# Fitting an antibody to a helical site of mixed chemistry

A surface that mixes hydrocarbon with charge poses two problems for a binder. Nonpolar side chains need a close fit, while polar groups need partners to replace the water they lose on burial. The target here, an ATPase with chaperone activity (possibly just one domain of it), presented both problems at a largely helical site.

Target sequence: MYEENQSEIPESFMKLYVKPHQHKPSLPRAELTRRYELCEDLANMLVDTVSTQQFQLGITEDDALEKCWRGLQTQPDLVNGAESFWVVCRLAELLGWPLPESTWA

Starting antibody Fv: VH: EVQLVQSGAEVKKPGESLKISCKGSGYNFTDYWIGWVRQMPGKGLEWMGMINAGKSIIYYSEKFKVQVTISADKSISTAYLQWSSLKASDTAMYYCARDLSKVSEAYGYWGQGTLVTVSS VL: DIVMTQTPLSLSVTPGQPASISCRSSQSVLNIVDANNLHWYLQKPGQSPQLLIYELPRRASGVPDRFSGSGSGTDFTLKISRVEAEDVGVYYCMQTIEPQPTFGQGTKVEIK

Here is the predicted structure of the unmutated complex.
Amino acid sequence: MYEENQSEIPESFMKLYVKPHQHKPSLPRAELTRRYELCEDLANMLVDTVSTQQFQLGITEDDALEKCWRGLQTQPDLVNGAESFWVVCRLAELLGWPLPESTWA
Amino acid sequence: EVQLVQSGAEVKKPGESLKISCKGSGYNFTDYWIGWVRQMPGKGLEWMGMINAGKSIIYYSEKFKVQVTISADKSISTAYLQWSSLKASDTAMYYCARDLSKVSEAYGYWGQGTLVTVSS
Amino acid sequence: DIVMTQTPLSLSVTPGQPASISCRSSQSVLNIVDANNLHWYLQKPGQSPQLLIYELPRRASGVPDRFSGSGSGTDFTLKISRVEAEDVGVYYCMQTIEPQPTFGQGTKVEIK
């Protein structure tokens, strides 16, 4: 049986759950891993949709990422606010696009 | 202030050509989509097509794609809806509309409408 | 094309009473990126349409809070908590889930 620590959770994701004056995330490791894997999978699932929308609508890469972020805001039971922004940043990395600024309202 | 001003009412006979206009002001015309919406007398709204003049992209409803031509002249911030040969069934109110924002496809701004009457 | 079906097609309401309008899409597709692409318009008598609700449930600027939208999947609802005389007109839902928009057939609201 092949057993591998398949992926370490990125620091960018870990920081979503680290409170001030603490070094450890606020979640148990197993739950943190589940949240990370959900968010990573979600970003990968959205790549084709977001790139297609950007091309079809003739909008900028930043606008396409904002549209995606707005859509995630309608799914609070799936991801929280901090996770949704992380997903969009990860999506930008997967597409080779500039990272968005956190100035969306 | 964003405004869409349409050309005036038209009275035409079957077989005549027609080009109606929608002039946008108060925003950068090339950054947004302009859609065309038909409303036949006593009927609901029907989406006809849309144009992004900045990217030179046009989409048509399947129903209307062989009936009308959508175009724009970005030098005068104006979108057009055009028929080569009008039919009596083209009698309707025609609206232009602009999307609310670059990230929302809702029609936030509407022209006043152009009434087109086609009768023999 | 996605067909949007509104019910009822006509509604007579006593002033001050609530009204509810249903909109159903022909495709039951939940797409996270497109889940917010359901919009509502009001066309008052003799006027151009005006935006009420965009990217459900967001209210357009200047729209009173007696208007609210809800729904998910294929079933969507516009509610007016207390109908006023100025609310008379035809209400339309519109989807932008697919690249090309479609409207519902409209619901006429009258005061009785």
């Amino acid at each position: 049986m092949y057993e591998e620590n398949q992926s370490e959770i990125p620091e960018s994701f870990m920081k979503l759950y680290v409170k001030p004056h603490q070094h450890k995330p606020s979640l148990p490791r197993a739950e943190l891993t589940r949240r990370y894997e959900l968010c990573e999978d979600l970003a990968n699932m959205l790549v084709d949709t977001v790139s297609t929308q950007q091309f079809q609508l003739g909008i900028t890469e930043d606008d396409a990422l904002e549209k995606c972020w707005r859509g995630l805001q309608t799914q609070p039971d799936l991801v929280n606010g901090a996770e949704s922004f992380w997903v969009v940043c990860r999506l930008a990395e997967l597409l080779g696009w500039p990272l968005p600024e956190s100035t969306w309202a | 202030e964003v405004q869409l001003v349409q050309s005036g009412a038209e009275v035409k006979k079957p077989g005549e050509s027609l080009k109606i206009s929608c002039k946008g002001s108060g925003y950068n015309f090339t950054d947004y989509w302009i859609g065309w919406v038909r409303q036949m007398p006593g009927k609901g709204l029907e989406w006809m097509g849309m144009i992004n003049a900045g990217k030179s992209i046009i989409y048509y409803s399947e129903k209307f794609k062989v009936q009308v031509t959508i175009s724009a002249d970005k030098s005068i911030s104006t979108a057009y809806l055009q028929w080569s040969s009008l039919k009596a069934s083209d009698t309707a109110m025609y609206y232009c509309a602009r999307d609310l924002s670059k990230v929302s496809e809702a029609y936030g701004y509407w022209g006043q409408g152009t009434l087109v009457t086609v009768s023999s | 094309d996605i067909v949007m079906t509104q019910t009822p097609l006509s509604l007579s309401v006593t002033p001050g009473q609530p009204a509810s309008i249903s909109c159903r899409s022909s495709q039951s597709v939940l797409n996270i990126v497109d889940a917010n692409n359901l919009h509502w318009y009001l066309q008052k008598p003799g006027q151009s349409p005006q935006l009420l609700i965009y990217e459900l449930p967001r209210r357009a600027s200047g729209v009173p809070d007696r208007f609210s939208g809800s729904g998910s999947g294929t079933d969507f609802t516009l509610k007016i908590s207390r109908v006023e005389a100025e609310d008379v007109g035809v209400y339309y839902c519109m989807q932008t889930i697919e690249p090309q928009p479609t409207f519902g057939q409209g619901t006429k609201v009258e005061i009785k």

Every structure and outcome below was computed, and none was measured. Numbering is sequential along each chain. Antibody residues are marked heavy or light, and unmarked residues belong to the target. Each round mutated the best design so far, called the baseline.

## The charged face around K67 and R70

Round 1 combined heavy W33L and Y59H with light E55W and R58H. Heavy W33 and Y59 had hydrogen-bonded to the backbone of target L57 and Q56, respectively. Light E55 had formed a salt bridge with R70, close to the like charge of light R58. Next to the baseline, the variant was predicted to bind worse and was discarded. Its placement was uncertain, but removing several polar partners plausibly outweighed any relief of repulsion.

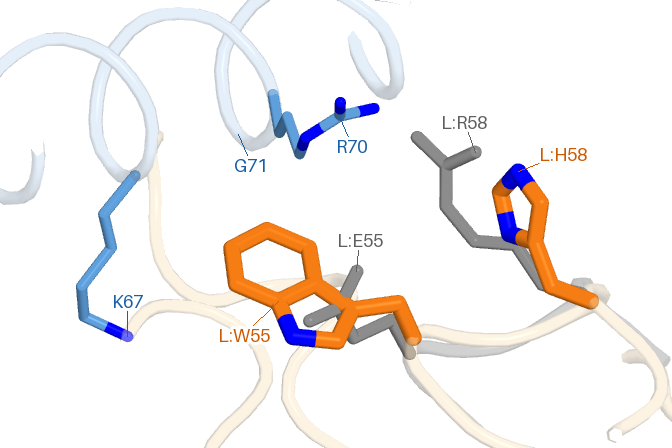
Light E55W and R58H are shown with target K67, R70 and G71, with old side chains gray, new ones orange and target residues blue. Dashes in these pictures mark polar contacts in a single prediction; the description keeps to bonds found in a majority of the models.

Round 2 introduced heavy K102R and V103T with light D34Q and P101R. Heavy K102 had grazed I59 and D63, while heavy V103 had packed against D63, E66, K67 and R70. Light D34 had brushed Q53, and light P101 had no stable contact. The predicted effect was strongly favorable, and this became the baseline. Heavy R102 formed a salt bridge with D63, and heavy T103 hydrogen-bonded to R70, while neither new light residue held a contact. Threonine offers a hydroxyl in a valine-like shape, which probably suited this charged patch, although no mutation was tested alone.

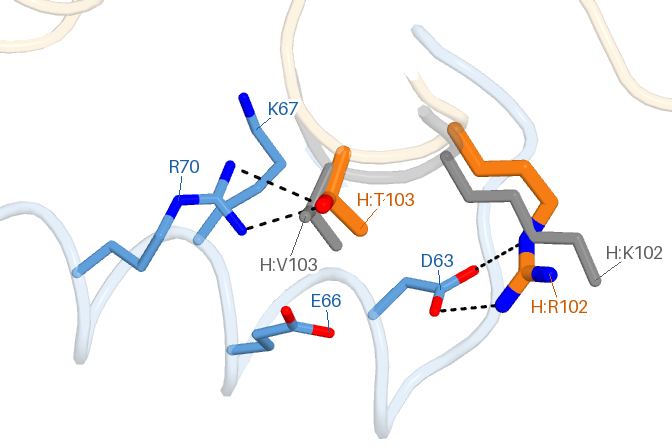
Heavy V103T and K102R are shown with target D63, E66, K67 and R70.

Round 3 made heavy E105D with light N37S and E55K. Heavy E105 had paired with K67 and light E55 with R70, whereas light N37 had no steady partner. Following these mutations, predicted binding was greatly reduced, and the baseline stood. No reliable complex emerged. Shortening one acid and reversing the other's charge could have disrupted both salt bridges.

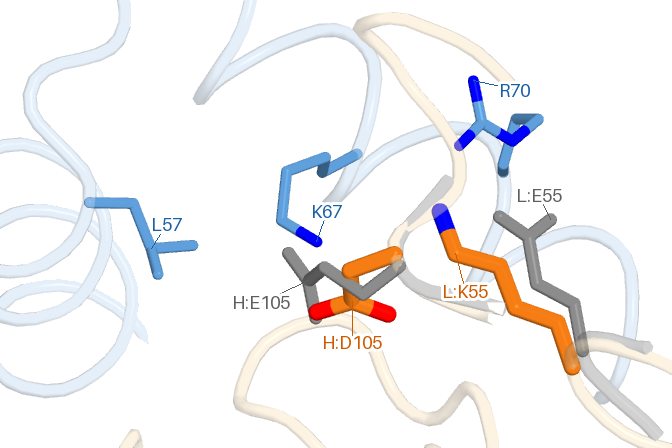
Heavy E105D and light E55K are overlaid on the baseline pose with target L57, K67 and R70.

## CDR-L1 and the neighboring polar network

Round 4 tried light I32L, V33A, A35P and I97L. Light I32 had made a backbone hydrogen bond to Q75. Light V33 had only skimmed C68, G71 and L72, light A35 had grazed T74, and light I97 had no lasting contact. The variant was predicted to gain affinity and became the baseline. Light L32 now packed against Q75 and L78, light A33 against L46 and T49, and light P35 against K67 and R70. Heavy T103 added a hydrogen bond to E66. A smaller side chain and a stiffening proline may together have seated the loop better.

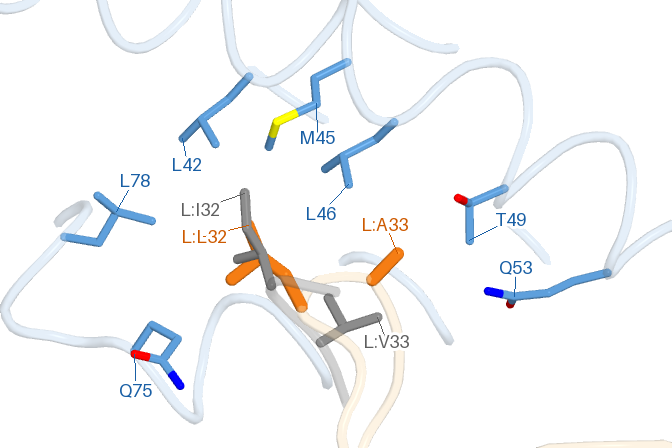
Light V33A and I32L are shown with target L46, T49, Q75 and L78.

Round 5 combined heavy Y59N, R102S and E105Q with light P99S. Heavy Y59 had bonded to and packed against Q56, which light P99 brushed, and heavy R102 and E105 had formed salt bridges. With these mutations applied, computed binding fell sharply, and none was kept. Heavy S102 and Q105 still hydrogen-bonded to target D63 and K67, respectively, but heavy N59 scarcely reached Q56. Neutral hydrogen bonds were perhaps poor substitutes for charge pairs.

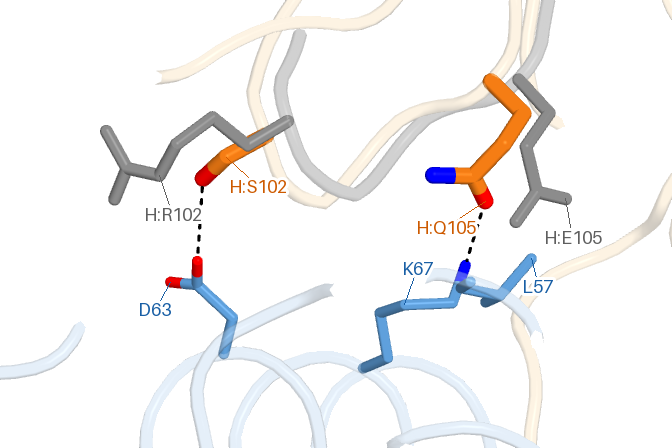
Heavy E105Q and R102S are shown with target L57, D63 and K67.

Round 6 made light N31S, E55Y and P99N. Light E55 had paired with R70, while light N31 and P99 had grazed target T49 and Q56. Modelled binding worsened greatly, leaving the baseline unchanged. Light Y55 hydrogen-bonded to K67 instead, and heavy T103 lost its bonds to K67 and R70. The glutamate may have been holding R70 in position for the heavy chain.

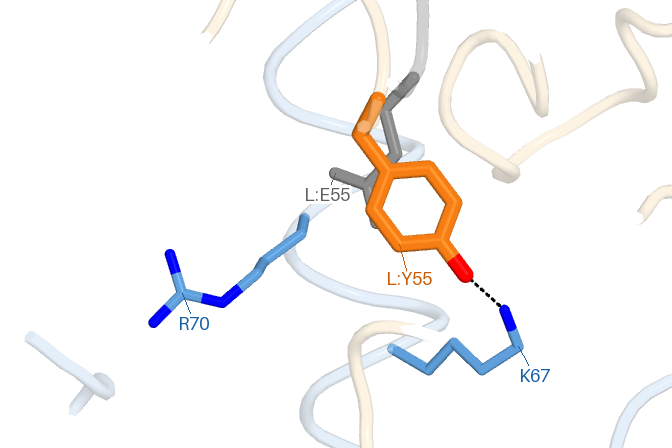
Light E55Y is shown with target K67 and R70.

Round 7 joined heavy S104D to light Q34N and P99G. Light Q34 had rested against Q53, while heavy S104 had skimmed R70 and light P99 had skimmed Q56. Against the baseline, the variant was predicted to bind far worse and was dropped. Light N34 bonded to K67, the other new residues held no contact, and heavy T103 lost hydrogen bonds to E66 and R70. An added acid beside that threonine possibly unsettled it.

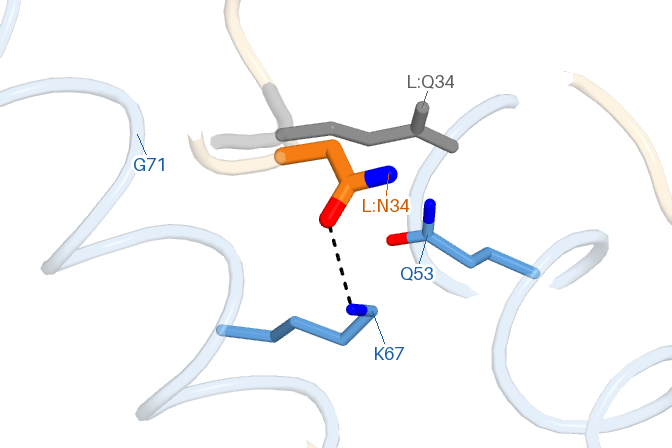
Light Q34N is shown with target Q53, K67 and G71.

## The helix end around Q53 and Q56

Round 8 introduced light V29L, R58K and P99L. Of the old residues, only light P99 had touched the target, faintly at Q56. The computed effect was favorable, and all three mutations entered the baseline. Light L99 packed against Q56, and light A33 and Q34 gained hydrogen bonds to target Q53. Light L29 made no steady contact, and light K58 sat near the like charge of R70. Leucine's longer reach was a plausible contributor, though it was not isolated.

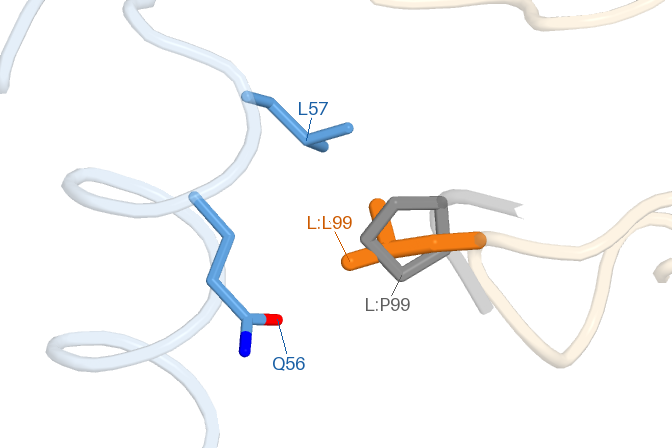
Light P99L is shown with target Q56 and L57.

Round 9 tried heavy Y59F, R102K and S104N with light L30E. Heavy Y59 had bonded to the Q56 backbone and heavy R102 had paired with D63, while heavy S104 and light L30 had grazed R70 and Q75. Following these mutations, predicted binding was much reduced, so the baseline remained. Heavy F59 kept its packing but lost the hydrogen bond, and heavy K102 hardly touched D63. The other two positions stayed marginal. Tyrosine's hydroxyl and arginine's guanidinium group probably supplied what their close relatives could not.

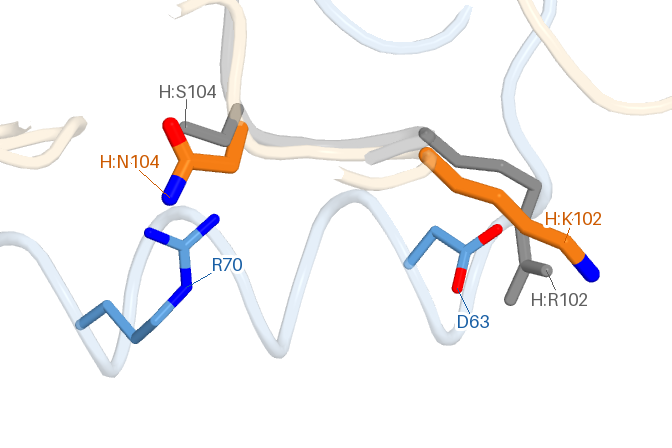
Heavy R102K and S104N are shown with target D63 and R70.

Round 10 combined heavy N52L with light A33V and L99R. Heavy N52 had brushed L57 and G58. Light A33 had lain against T49 and C68, its backbone bonded to Q53, and light L99 had covered Q56. The variant was expected to lose much affinity and was set aside. Light V33 added contacts with L46 and V50 but lost the Q53 bond, and light R99 only grazed Q56. Heavy L52 took over G58 from heavy K55, and heavy T103 lost its E66 bond. The extra nonpolar contact apparently did not repay these losses.

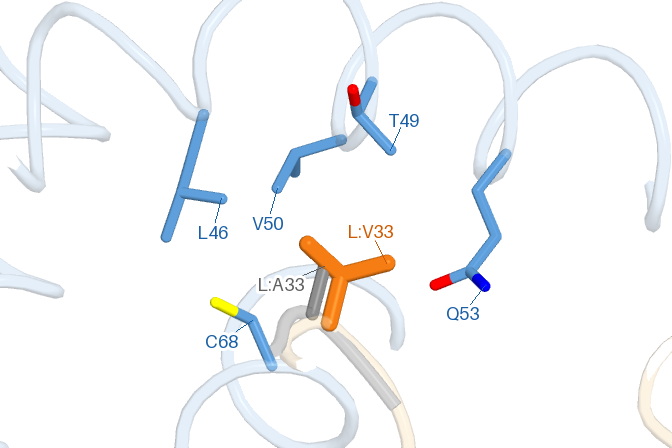
Light A33V is shown with target L46, T49, V50, Q53 and C68.

Round 11 repeated light A33V alongside light Q34H, N36P and L99P. Light Q34 had engaged Q53 and K67, light N36 had met T74, and light L99 had met Q56. With these applied, predicted binding was reduced, and the baseline held. Light V33 again reached L46 and V50, light H34 hydrogen-bonded to K67 rather than Q53, and light P36 retained T74. Light P99 released Q56 and light L32 released L78, which may explain the decline.

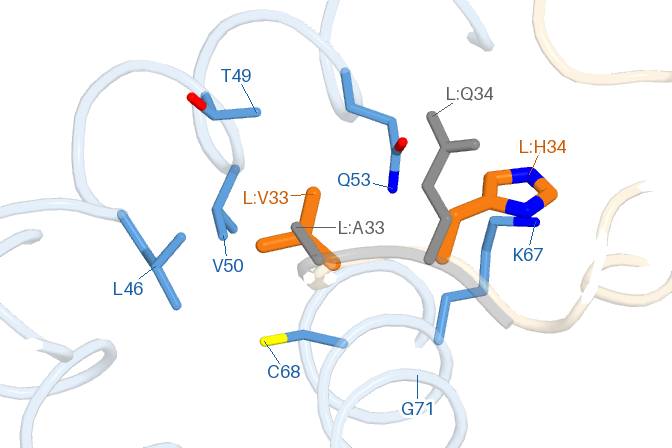
Light A33V and Q34H are shown with target L46, V50, Q53 and K67.

## The surface from L46 to L78

Round 12 made heavy W33L with light A33W, N36Y and K58D. Heavy W33 had gripped L57, light A33 had met T49, Q53 and C68, light N36 had touched T74, and light K58 had neighbored R70. Computed binding worsened markedly, and the variant was discarded. Heavy L33 lost the L57 hydrogen bond and most of the packing. Light W33 lay against L46, T49 and Q53, while light L32 left L78. Light D58 found no partner, so removing the repulsion seemingly could not offset the losses.

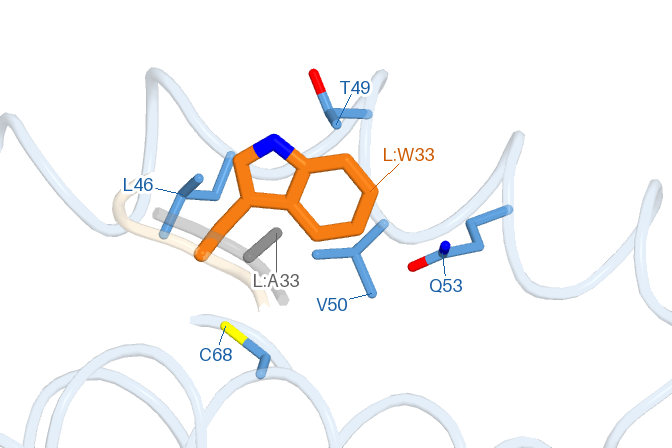
Light A33W is shown with target L46, T49, V50, Q53 and C68.

Round 13 paired heavy K55Q with light L32T, Q34S and E55Y. Heavy K55 had contacted G58, light L32 had covered Q75 and L78, light Q34 had engaged Q53 and K67, and light E55 had bridged to R70. Next to the baseline, the variant was predicted to bind far worse and was not kept. Heavy Q55 retained G58, but light T32 and S34, probably too short, made only glancing contact. As in round 6, light Y55 turned to K67 and heavy T103 lost its bonds to K67 and R70.

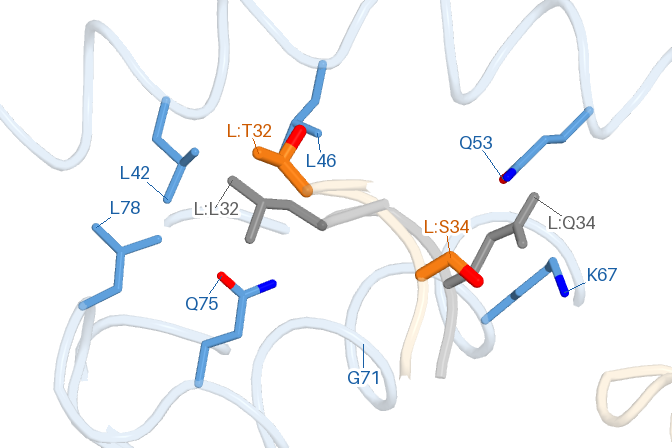
Light L32T and Q34S are shown with target Q53, K67, Q75 and L78.

Round 14 introduced heavy T103R with light L32T, A33W and P35D. Heavy T103 had bonded to E66, K67 and R70, and light P35 had packed against the latter two. Light L32 and A33 had met the patch containing target L78 and C68. The predicted effect was strongly unfavorable, and the baseline stood. The complex was too uncertain to read, though crowding by arginine and tryptophan was one possible cause.

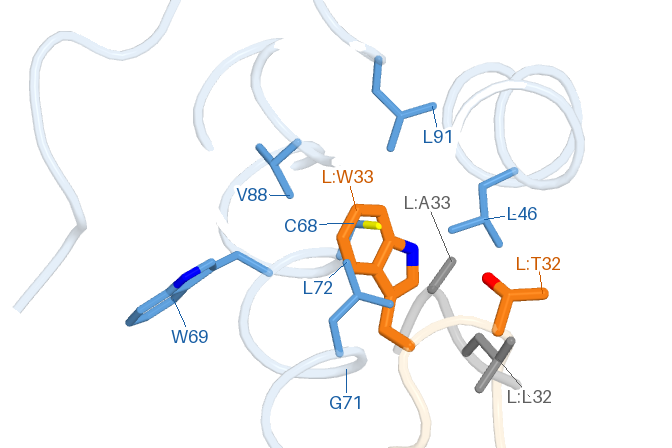
Light A33W and L32T are overlaid on the baseline pose with target L46, C68, G71 and L72.

Round 15 tried heavy R102K with light N31Q, L32R and N36D. Heavy R102 had paired with D63, light N31 had hydrogen-bonded to Q53, light L32 had covered Q75 and L78, and light N36 had met T74. Following these mutations, modelled binding dropped steeply, and none was retained. No dependable contacts were available to explain this, but a charge beside nonpolar L78 may have been costly.

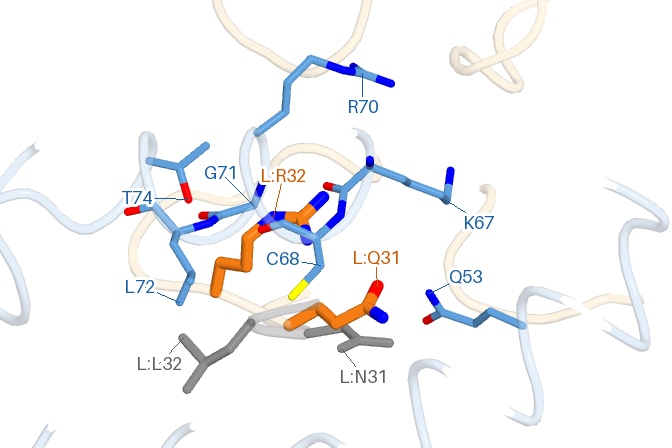
Light L32R and N31Q are overlaid on the baseline pose with target Q53, K67, R70 and T74.

Round 16 combined heavy N52Y with light N31Q and P35D. Heavy N52 had skimmed L57 and G58, light N31 had bonded to Q53, and light P35 had rested against K67 and R70. The variant was predicted to lose much affinity and was rejected. It could not be placed reliably. Aspartate might seem suited to those basic neighbors, but proline's shape may have mattered more.

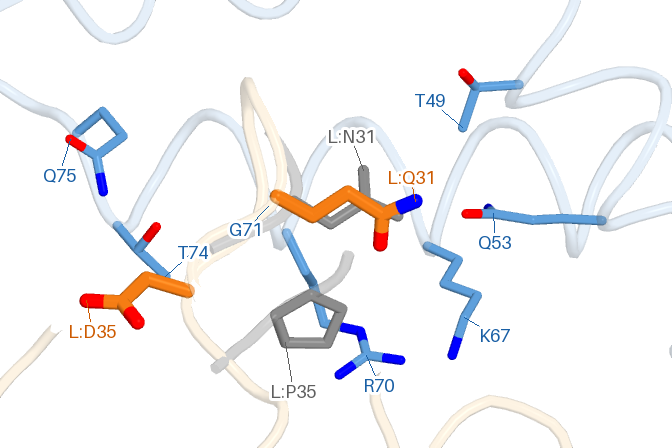
Light P35D and N31Q are overlaid on the baseline pose with target Q53, K67 and R70.

## The whole interface

The best design came from round 8 and carried heavy K102R and V103T with light V29L, I32L, V33A, D34Q, A35P, R58K, I97L, P99L and P101R. Its interface was modelled with confidence, and it was predicted to bind far better than the start.

Final sequence: VH: EVQLVQSGAEVKKPGESLKISCKGSGYNFTDYWIGWVRQMPGKGLEWMGMINAGKSIIYYSEKFKVQVTISADKSISTAYLQWSSLKASDTAMYYCARDLSRTSEAYGYWGQGTLVTVSS VL: DIVMTQTPLSLSVTPGQPASISCRSSQSLLNLAQPNNLHWYLQKPGQSPQLLIYELPKRASGVPDRFSGSGSGTDFTLKISRVEAEDVGVYYCMQTLELQRTFGQGTKVEIK

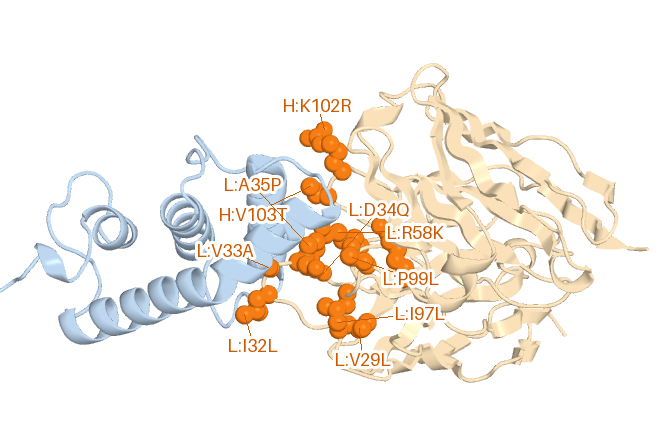
The final complex is shown with the target pale blue, the antibody pale orange and side chains that differ from the start as orange spheres.

Because mutations came in groups, preferences at single positions remained inferences. On the charged face, the predictions favored heavy R102 opposite D63, heavy E105 opposite K67 and light E55 opposite R70, with the small, hydrogen-bonding heavy T103 among them. At the backbone of Q56 and L57, they favored aromatic hydrogen-bond donors, heavy Y59 and W33. Nonpolar packing came from light L32 and L99, compact light A33 and rigid light P35, while the amides of light N31 and Q34 served target Q53. The predictions disfavored combinations that neutralized, shortened or reversed the salt-bridge partners, removed the aromatic donors, enlarged light A33, or put polar side chains at those nonpolar positions.